Antibody Fv substitutions against a fungal ribosomal protein/NADH dehydrogenase domain

The target was a ribosomal protein/NADH dehydrogenase domain-containing protein from sordariomyceta, possibly a single domain of it. The site spanned strands, adjoining loops and a helical face.

Target sequence: MSGKYAFTKALKEVRFLFCQTGEHSAATRSFVARAYPTMKKNNPQTPILLREAAGTLPKVYARYEFGVEKSQSLEGLSDKQIEDTVTTLVKNGA

Starting Fv: VH: EVQLVESGGGLVQPGGSLRLSCATSGYTFTDYYLHWMRQAPGKGLEWVAGIYPDDGKTSHNQRFMDRFTISVDKSTSTAYMQMNSLRAEDTAVYYCARPDSGEWYELGDYKIVWGQGTLVTVSS VL: DIQMTQSPSSLSASVGDRVTITCRASQDIIGLLNWYQQKPGKAPKLLIYYASILPSGVPSRFSGSGSGTDYTLTISSLQPEDFATYYCQQTLKTPYTFGQGTKVEIK

The two are predicted to dock like this:
Amino acid sequence: MSGKYAFTKALKEVRFLFCQTGEHSAATRSFVARAYPTMKKNNPQTPILLREAAGTLPKVYARYEFGVEKSQSLEGLSDKQIEDTVTTLVKNGA
Amino acid sequence: EVQLVESGGGLVQPGGSLRLSCATSGYTFTDYYLHWMRQAPGKGLEWVAGIYPDDGKTSHNQRFMDRFTISVDKSTSTAYMQMNSLRAEDTAVYYCARPDSGEWYELGDYKIVWGQGTLVTVSS
Amino acid sequence: DIQMTQSPSSLSASVGDRVTITCRASQDIIGLLNWYQQKPGKAPKLLIYYASILPSGVPSRFSGSGSGTDYTLTISSLQPEDFATYYCQQTLKTPYTFGQGTKVEIK
């Protein structure tokens, strides 16, 4: 249960939105590349979804129980800042 | 089912032109990037160009950009590559490919759909 | 342009062998690398996405690793159907360049 990216039980899904080709999204794409295996291993029942759309600035969404949803822009964030932002959403809940 | 079918390849003389087509089906054409790759006989793969059909914005490998132009027809869900001033070294199988994008997907289910390819032969 | 260099250009191995193919980028590509398998007369098939992620349907004997400029595809126990050419491709920025390929032949 505990470990890197152990999701709160209230979390129902995580979604990443970004641009496949834009430099703004390179850090987010890199984060997803390195973190996804651990996230999925530690939370096999929680959907981790991606959508790539042209010109889209990077953003993360968390949907929790009772229909609560939060989102955060990832634009301009470093790899560490992206990790901290995502960790807050997936571990600390709504 | 997602399908991409290339056509328009054939034999052409040096200096000639061809227009390749990539007919798509089974998905929302405007929501996904579409890319062209090529492979000369016995050689490796090379990325040629990409397009986002919704806004028509393109990216090009600079090696080809003054001779090859890509476009789309949204009404028929078809991408095109116009190849002008063809040279012997342009002899290759040309592929179109659509990486996952546009819709929400789980990363472990990521797919790239390739067409079967169409052969272009530039020879006297 | 980011140059991608594969090693070796070709190899021969026996069924059951562990096979390792390397791919080096001319600059840091931050894990944005795909591996493809291509059999004669066929379009390439995606094996590895984002350096290390196996799409569903790809046999678990395939794995990818690496970071920065150095990346590796490993086949843990070579099977007869793994006779093919393998390519890496960086997806950080255009032109999305490929390695020159590694041909794997079964002894």

All structures and outcomes were computed, and none was confirmed by experiment. Numbering runs sequentially along each chain, not by an antibody scheme, and binder residues are marked heavy or light. Each candidate was made from the best design so far, called the parent.

Initially, heavy CDR-H3 lay along target Ile48 to Glu52, while the light chain met the helix around target Arg29 to Tyr36.

1. For heavy Trp104Asp + Tyr105Pro + Glu106Met, predicted binding was far lower. In the parent, heavy Trp104 covered the target strands, heavy Tyr105 paired backbones with target Leu50, and heavy Glu106 formed a salt bridge with target Lys40. The candidate could not be placed reliably, plausibly because it gave up an aromatic surface, a backbone NH and a well-placed charge together.

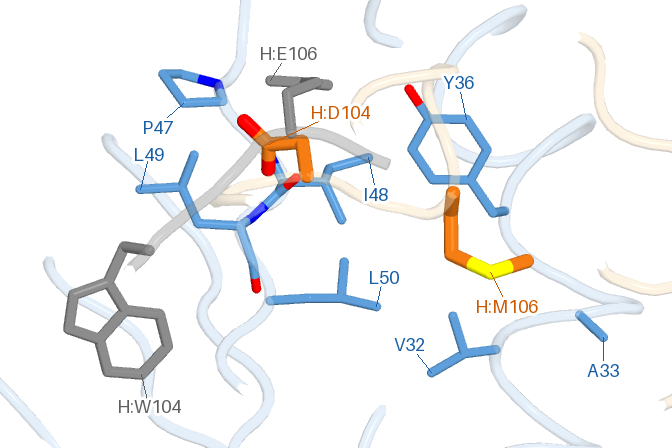
Heavy Trp104Asp + Glu106Met are overlaid on the parent's pose near target Tyr36 and Pro47 to Leu50, with old side chains gray, new ones orange and target residues blue. These views use one predicted model apiece and draw its polar contacts as dashes; a bond that most other predictions lack is treated as absent in the text.

2. When heavy Tyr52Lys + light Leu32Ile were introduced, the modelled complex was weaker. Heavy Lys52 still rested on target Ala54 and light Ile32 on target Arg29, and new contacts appeared elsewhere, so the contacts did not explain the decline.

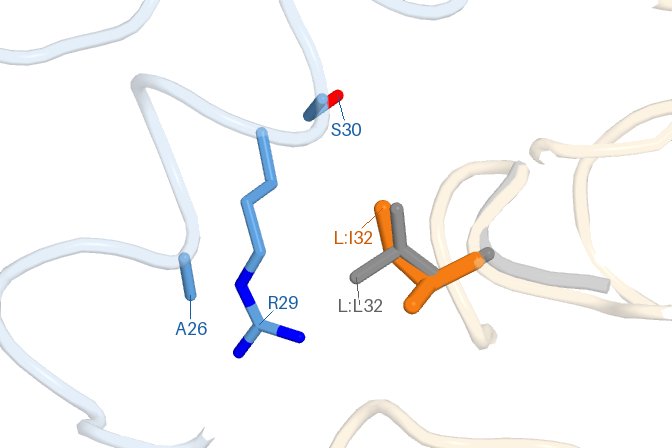
Light Leu32Ile is shown with target Ala26, Arg29 and Ser30.

3. The binder bearing heavy Gly108Glu + light Ile30Lys was predicted to engage the target more tightly and became the parent. Heavy Glu108 lay against target Tyr36 and hydrogen-bonded to it, where glycine had offered only a backbone bond. Light Lys30 kept its hold on target Ser30 but left target Ala26, and light Ile53 reached target Pro37. Fuller coverage of the helix may have helped.

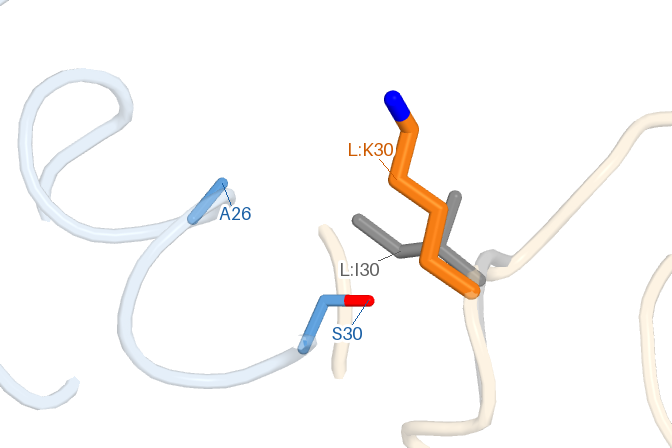
Light Ile30Lys is shown with target Ala26 and Ser30.

4. Given heavy Glu106Pro + light Leu32Trp + light Lys93Arg, the candidate was expected to fall far short of the parent in binding. No dependable pose emerged. Proline could not keep the salt bridge to target Lys40 and may have distorted the loop, while tryptophan may have crowded target Arg29. Light Lys93 had made no lasting contact.

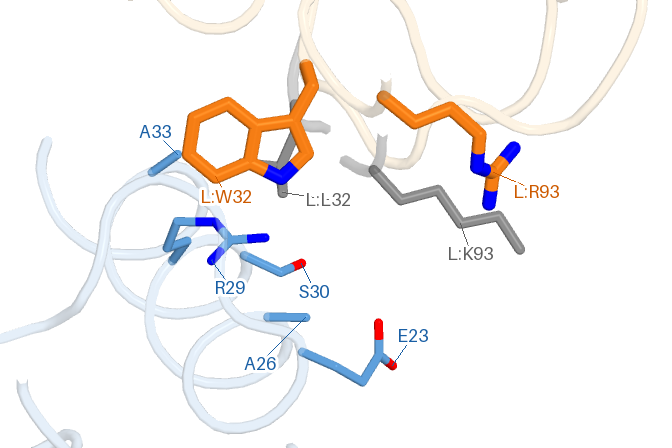
Light Leu32Trp + Lys93Arg appear with target Glu23, Arg29 and Ser30.

5. For heavy Pro99Ser + Tyr105Phe, computed binding was lower. Heavy Ser99 traded packing on target Gln20 for a hydrogen bond. Heavy Phe105 stayed paired with target Leu50 but lacked the hydroxyl that had bonded target Glu52, and heavy Gly102 lost its backbone bond to that glutamate. These losses, or losing proline's rigidity, could explain the result.

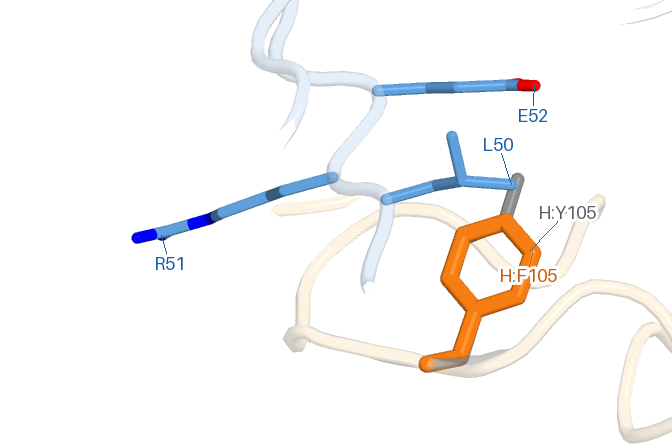
Heavy Tyr105Phe is shown with target Leu50, Arg51 and Glu52.

6. With heavy Tyr52Phe + light Lys93Pro introduced, the modelled complex was about as tight, and the parent was kept. Heavy Phe52 still lay on target Ala54, suggesting that the hydroxyl was dispensable beside this small nonpolar residue. Light position 93 made no stable contact in either form.

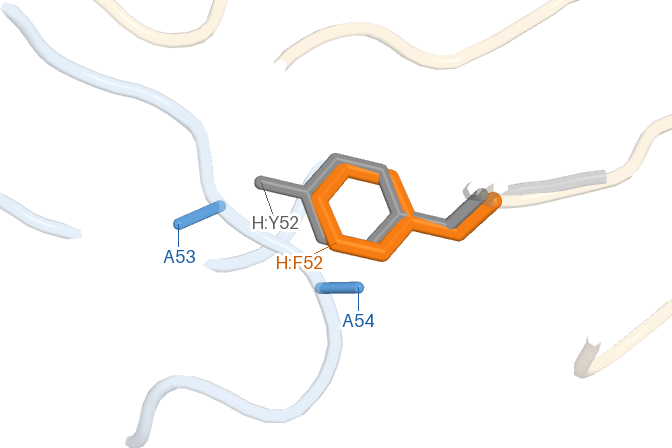
Heavy Tyr52Phe is shown with target Ala53 and Ala54.

7. The binder bearing heavy Glu103Ala + Tyr110Phe was predicted to engage about as tightly as the parent and was not retained. Heavy position 103 only grazed target Leu50 and Arg51 before and after, and heavy Phe110 just reached target Glu52. Both positions seemed peripheral.

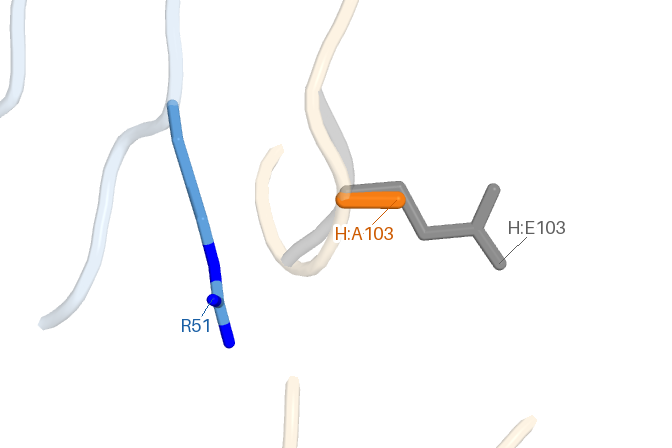
Heavy Glu103Ala appears beside target Arg51.

8. Given heavy Leu107Asn + light Tyr49Phe + light Ile53Lys, expected binding fell far below the parent's. Heavy Leu107 had nestled against target Tyr36 and Leu50, light Tyr49 had bonded target Glu52, and light Ile53 had touched target Pro37. The new pose was uncertain, but polar groups probably suited those hydrophobic contacts poorly, and phenylalanine could not supply the hydrogen bond.

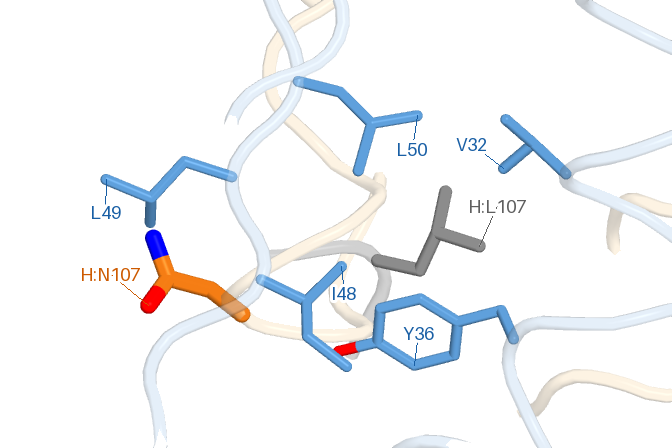
Heavy Leu107Asn is overlaid on the parent's pose near target Val32, Tyr36 and Leu50.

9. For heavy Glu103Thr + Trp104Glu + Glu106Asp, predicted binding was lower. Heavy Glu104 gained a salt bridge to target Arg15 but gave up the ring's packing on target Phe16, Leu17, Leu50 and Tyr61. Heavy Asp106 kept the bridge to target Lys40 and bonded target Tyr36 in place of heavy Glu108, while heavy Thr103 remained marginal. The new charge pair apparently could not replace broad aromatic packing.

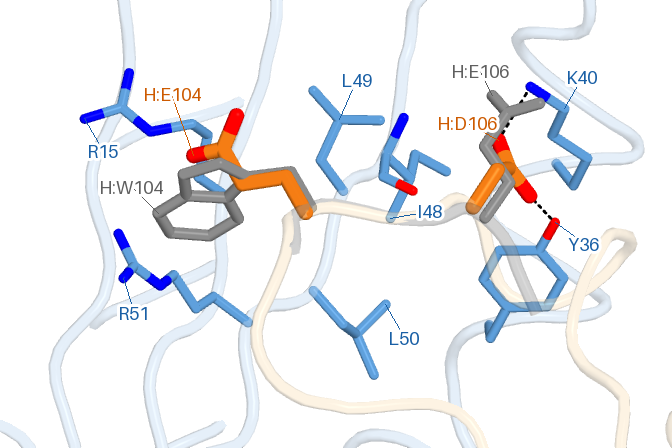
Heavy Trp104Glu + Glu106Asp appear with target Arg15, Tyr36, Lys40 and Ile48 to Arg51.

10. When heavy Asp54Gly + heavy Asp55Asn + light Tyr96Trp were introduced, the modelled complex was tighter, and all were carried forward. Neither aspartate had held the target, whereas heavy Asn55, whose amide can donate a hydrogen bond, bonded the backbone of target Ala54. The larger light Trp96 covered target Gln20 as well as Thr21, and heavy Tyr33 gained bonds to the backbone of target Gln20 and Ala53. These gains seemingly outweighed lost bonds to target Glu52.

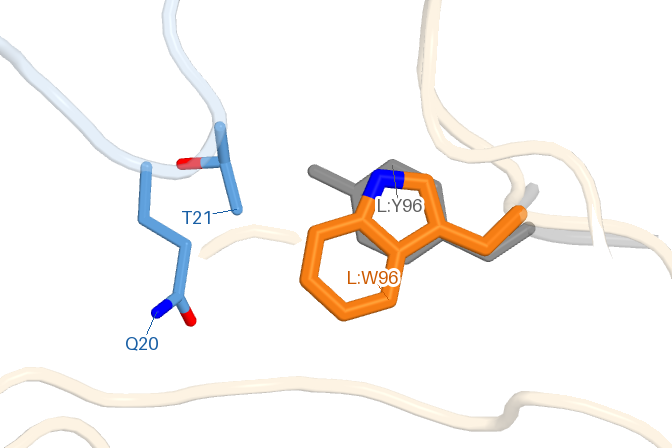
Light Tyr96Trp is shown with target Gln20 and Thr21.

11. The binder bearing heavy Glu103Gly + heavy Leu107Val + light Leu92Lys was predicted to engage less tightly than the parent. Heavy Val107 kept its packing but lost a backbone bond to target Tyr36, while light Lys92 retained one to target Arg29. Heavy Gly102 lost its bond to target Arg51, perhaps because the neighbouring new glycine loosened the loop, though no single cause was isolated.

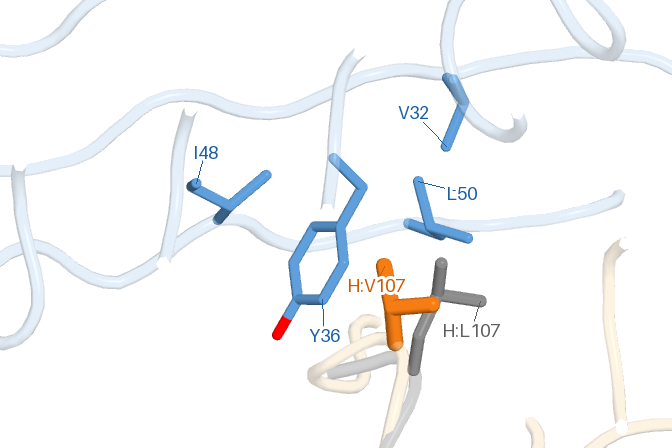
Heavy Leu107Val is shown with target Val32, Tyr36, Ile48 and Leu50.

12. Given heavy Ser101Pro + light Gly31Pro + light Leu32Glu, the candidate was expected to fall short of the parent in binding. Light Pro31 settled against target Ala33 and Arg34, and light Glu32 formed a salt bridge with target Arg29 but left target Ser30. Heavy Pro101, which has no backbone NH, lost serine's pairing and packing with target Glu52, possibly the greater cost.

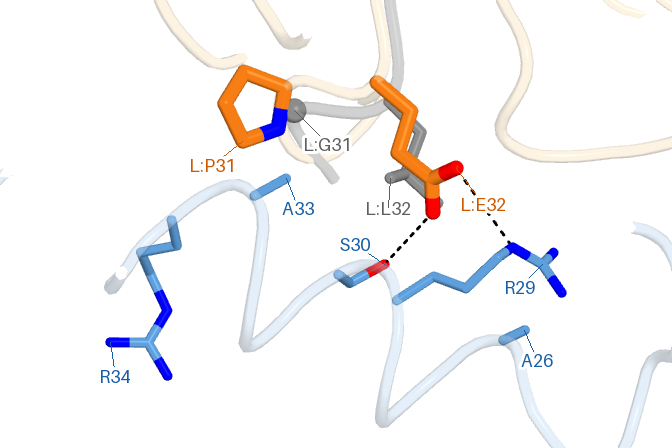
Light Gly31Pro + Leu32Glu appear with target Arg29, Ser30, Ala33 and Arg34.

13. For heavy Glu106Lys + Leu107Val, computed binding was roughly steady, and the parent stayed. The charge reversal removed the salt bridge to target Lys40, but heavy Glu108 took it over, and heavy Val107 paired backbones with target Ile48. This rearrangement may have compensated.

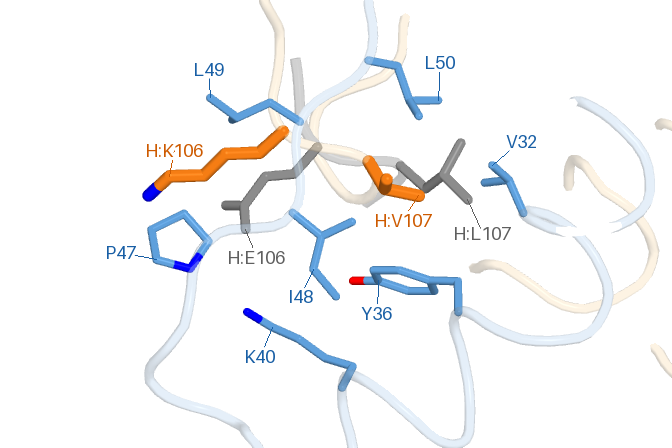
Heavy Glu106Lys + Leu107Val appear with target Tyr36, Lys40 and Ile48 to Leu50.

14. With heavy Pro99Tyr + Leu107Val introduced, the modelled complex was essentially no different in strength, and neither substitution was kept. Heavy Tyr99 gained a backbone bond to target Gln20, which proline had only brushed. That may have offset bonds lost between heavy Val107 and target Tyr36, and between heavy Ser101 and target Glu52.

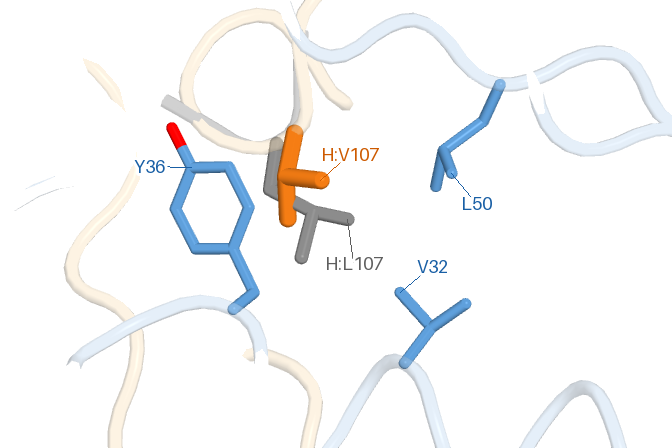
Heavy Leu107Val is shown with target Val32, Tyr36 and Leu50.

15. The binder bearing heavy Asp100Gly + Ser101Gly was predicted to engage more tightly and became the parent. Heavy Gly101 gave up serine's packing on target Glu52 but preserved the backbone pairing. Heavy Pro99 closed onto target Gln20, and heavy Glu106 bonded the backbone of target Ile48. Removing a negative charge near target Glu52, or freeing the loop to settle, may have helped.

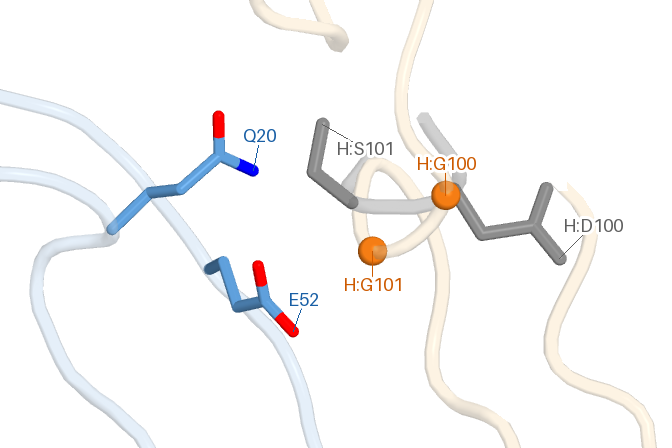
Heavy Asp100Gly + Ser101Gly appear with target Gln20 and Glu52.

16. Given heavy Asp31Asn + heavy Gly100Ser + light Leu32His, the candidate was expected to bind less well than the parent. Both heavy positions stayed at the fringe, and light His32 still met target Arg29 and Ser30. The contacts just gained by heavy Pro99 and Glu106 disappeared, hinting that the loop preferred glycine, although histidine could also have contributed.

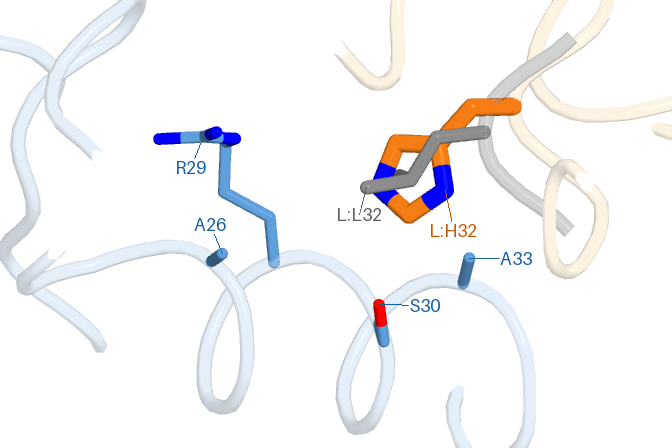
Light Leu32His is shown with target Ala26, Arg29, Ser30 and Ala33.

Candidate 15 was the best overall, with predicted binding far better than the start. It carried heavy Asp54Gly + Asp55Asn + Asp100Gly + Ser101Gly + Gly108Glu and light Ile30Lys + Tyr96Trp.

Final Fv: VH: EVQLVESGGGLVQPGGSLRLSCATSGYTFTDYYLHWMRQAPGKGLEWVAGIYPGNGKTSHNQRFMDRFTISVDKSTSTAYMQMNSLRAEDTAVYYCARPGGGEWYELEDYKIVWGQGTLVTVSS VL: DIQMTQSPSSLSASVGDRVTITCRASQDIKGLLNWYQQKPGKAPKLLIYYASILPSGVPSRFSGSGSGTDYTLTISSLQPEDFATYYCQQTLKTPWTFGQGTKVEIK

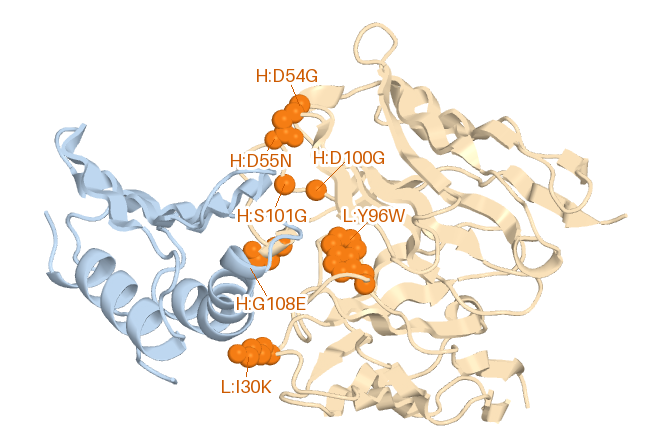
The final complex is shown with the target pale blue, the binder pale orange and side chains that differ from the start as orange spheres.

Because substitutions always came in groups, preferences at single positions remained inferences. The predictions favored a heavy CDR-H3 that paired backbones with the target strand, with a large aromatic at heavy 104, tyrosine at heavy 105 for target Glu52, an aliphatic residue at heavy 107 against target Tyr36 and Leu50, and glycines at heavy 100 and 101. They also favored an acid within reach of target Lys40, from heavy 106 or 108. Around the target loops, they favored hydrogen-bonding side chains at heavy 33 and 55, an aromatic at heavy 52, and tryptophan at light 96.

The predictions disfavored candidates with proline at heavy 101, 105 or 106, an acid at heavy 104, or a polar residue at heavy 107. Every candidate that replaced light Leu32 also fared worse, leaving leucine the best-supported partner for the packing against target Arg29.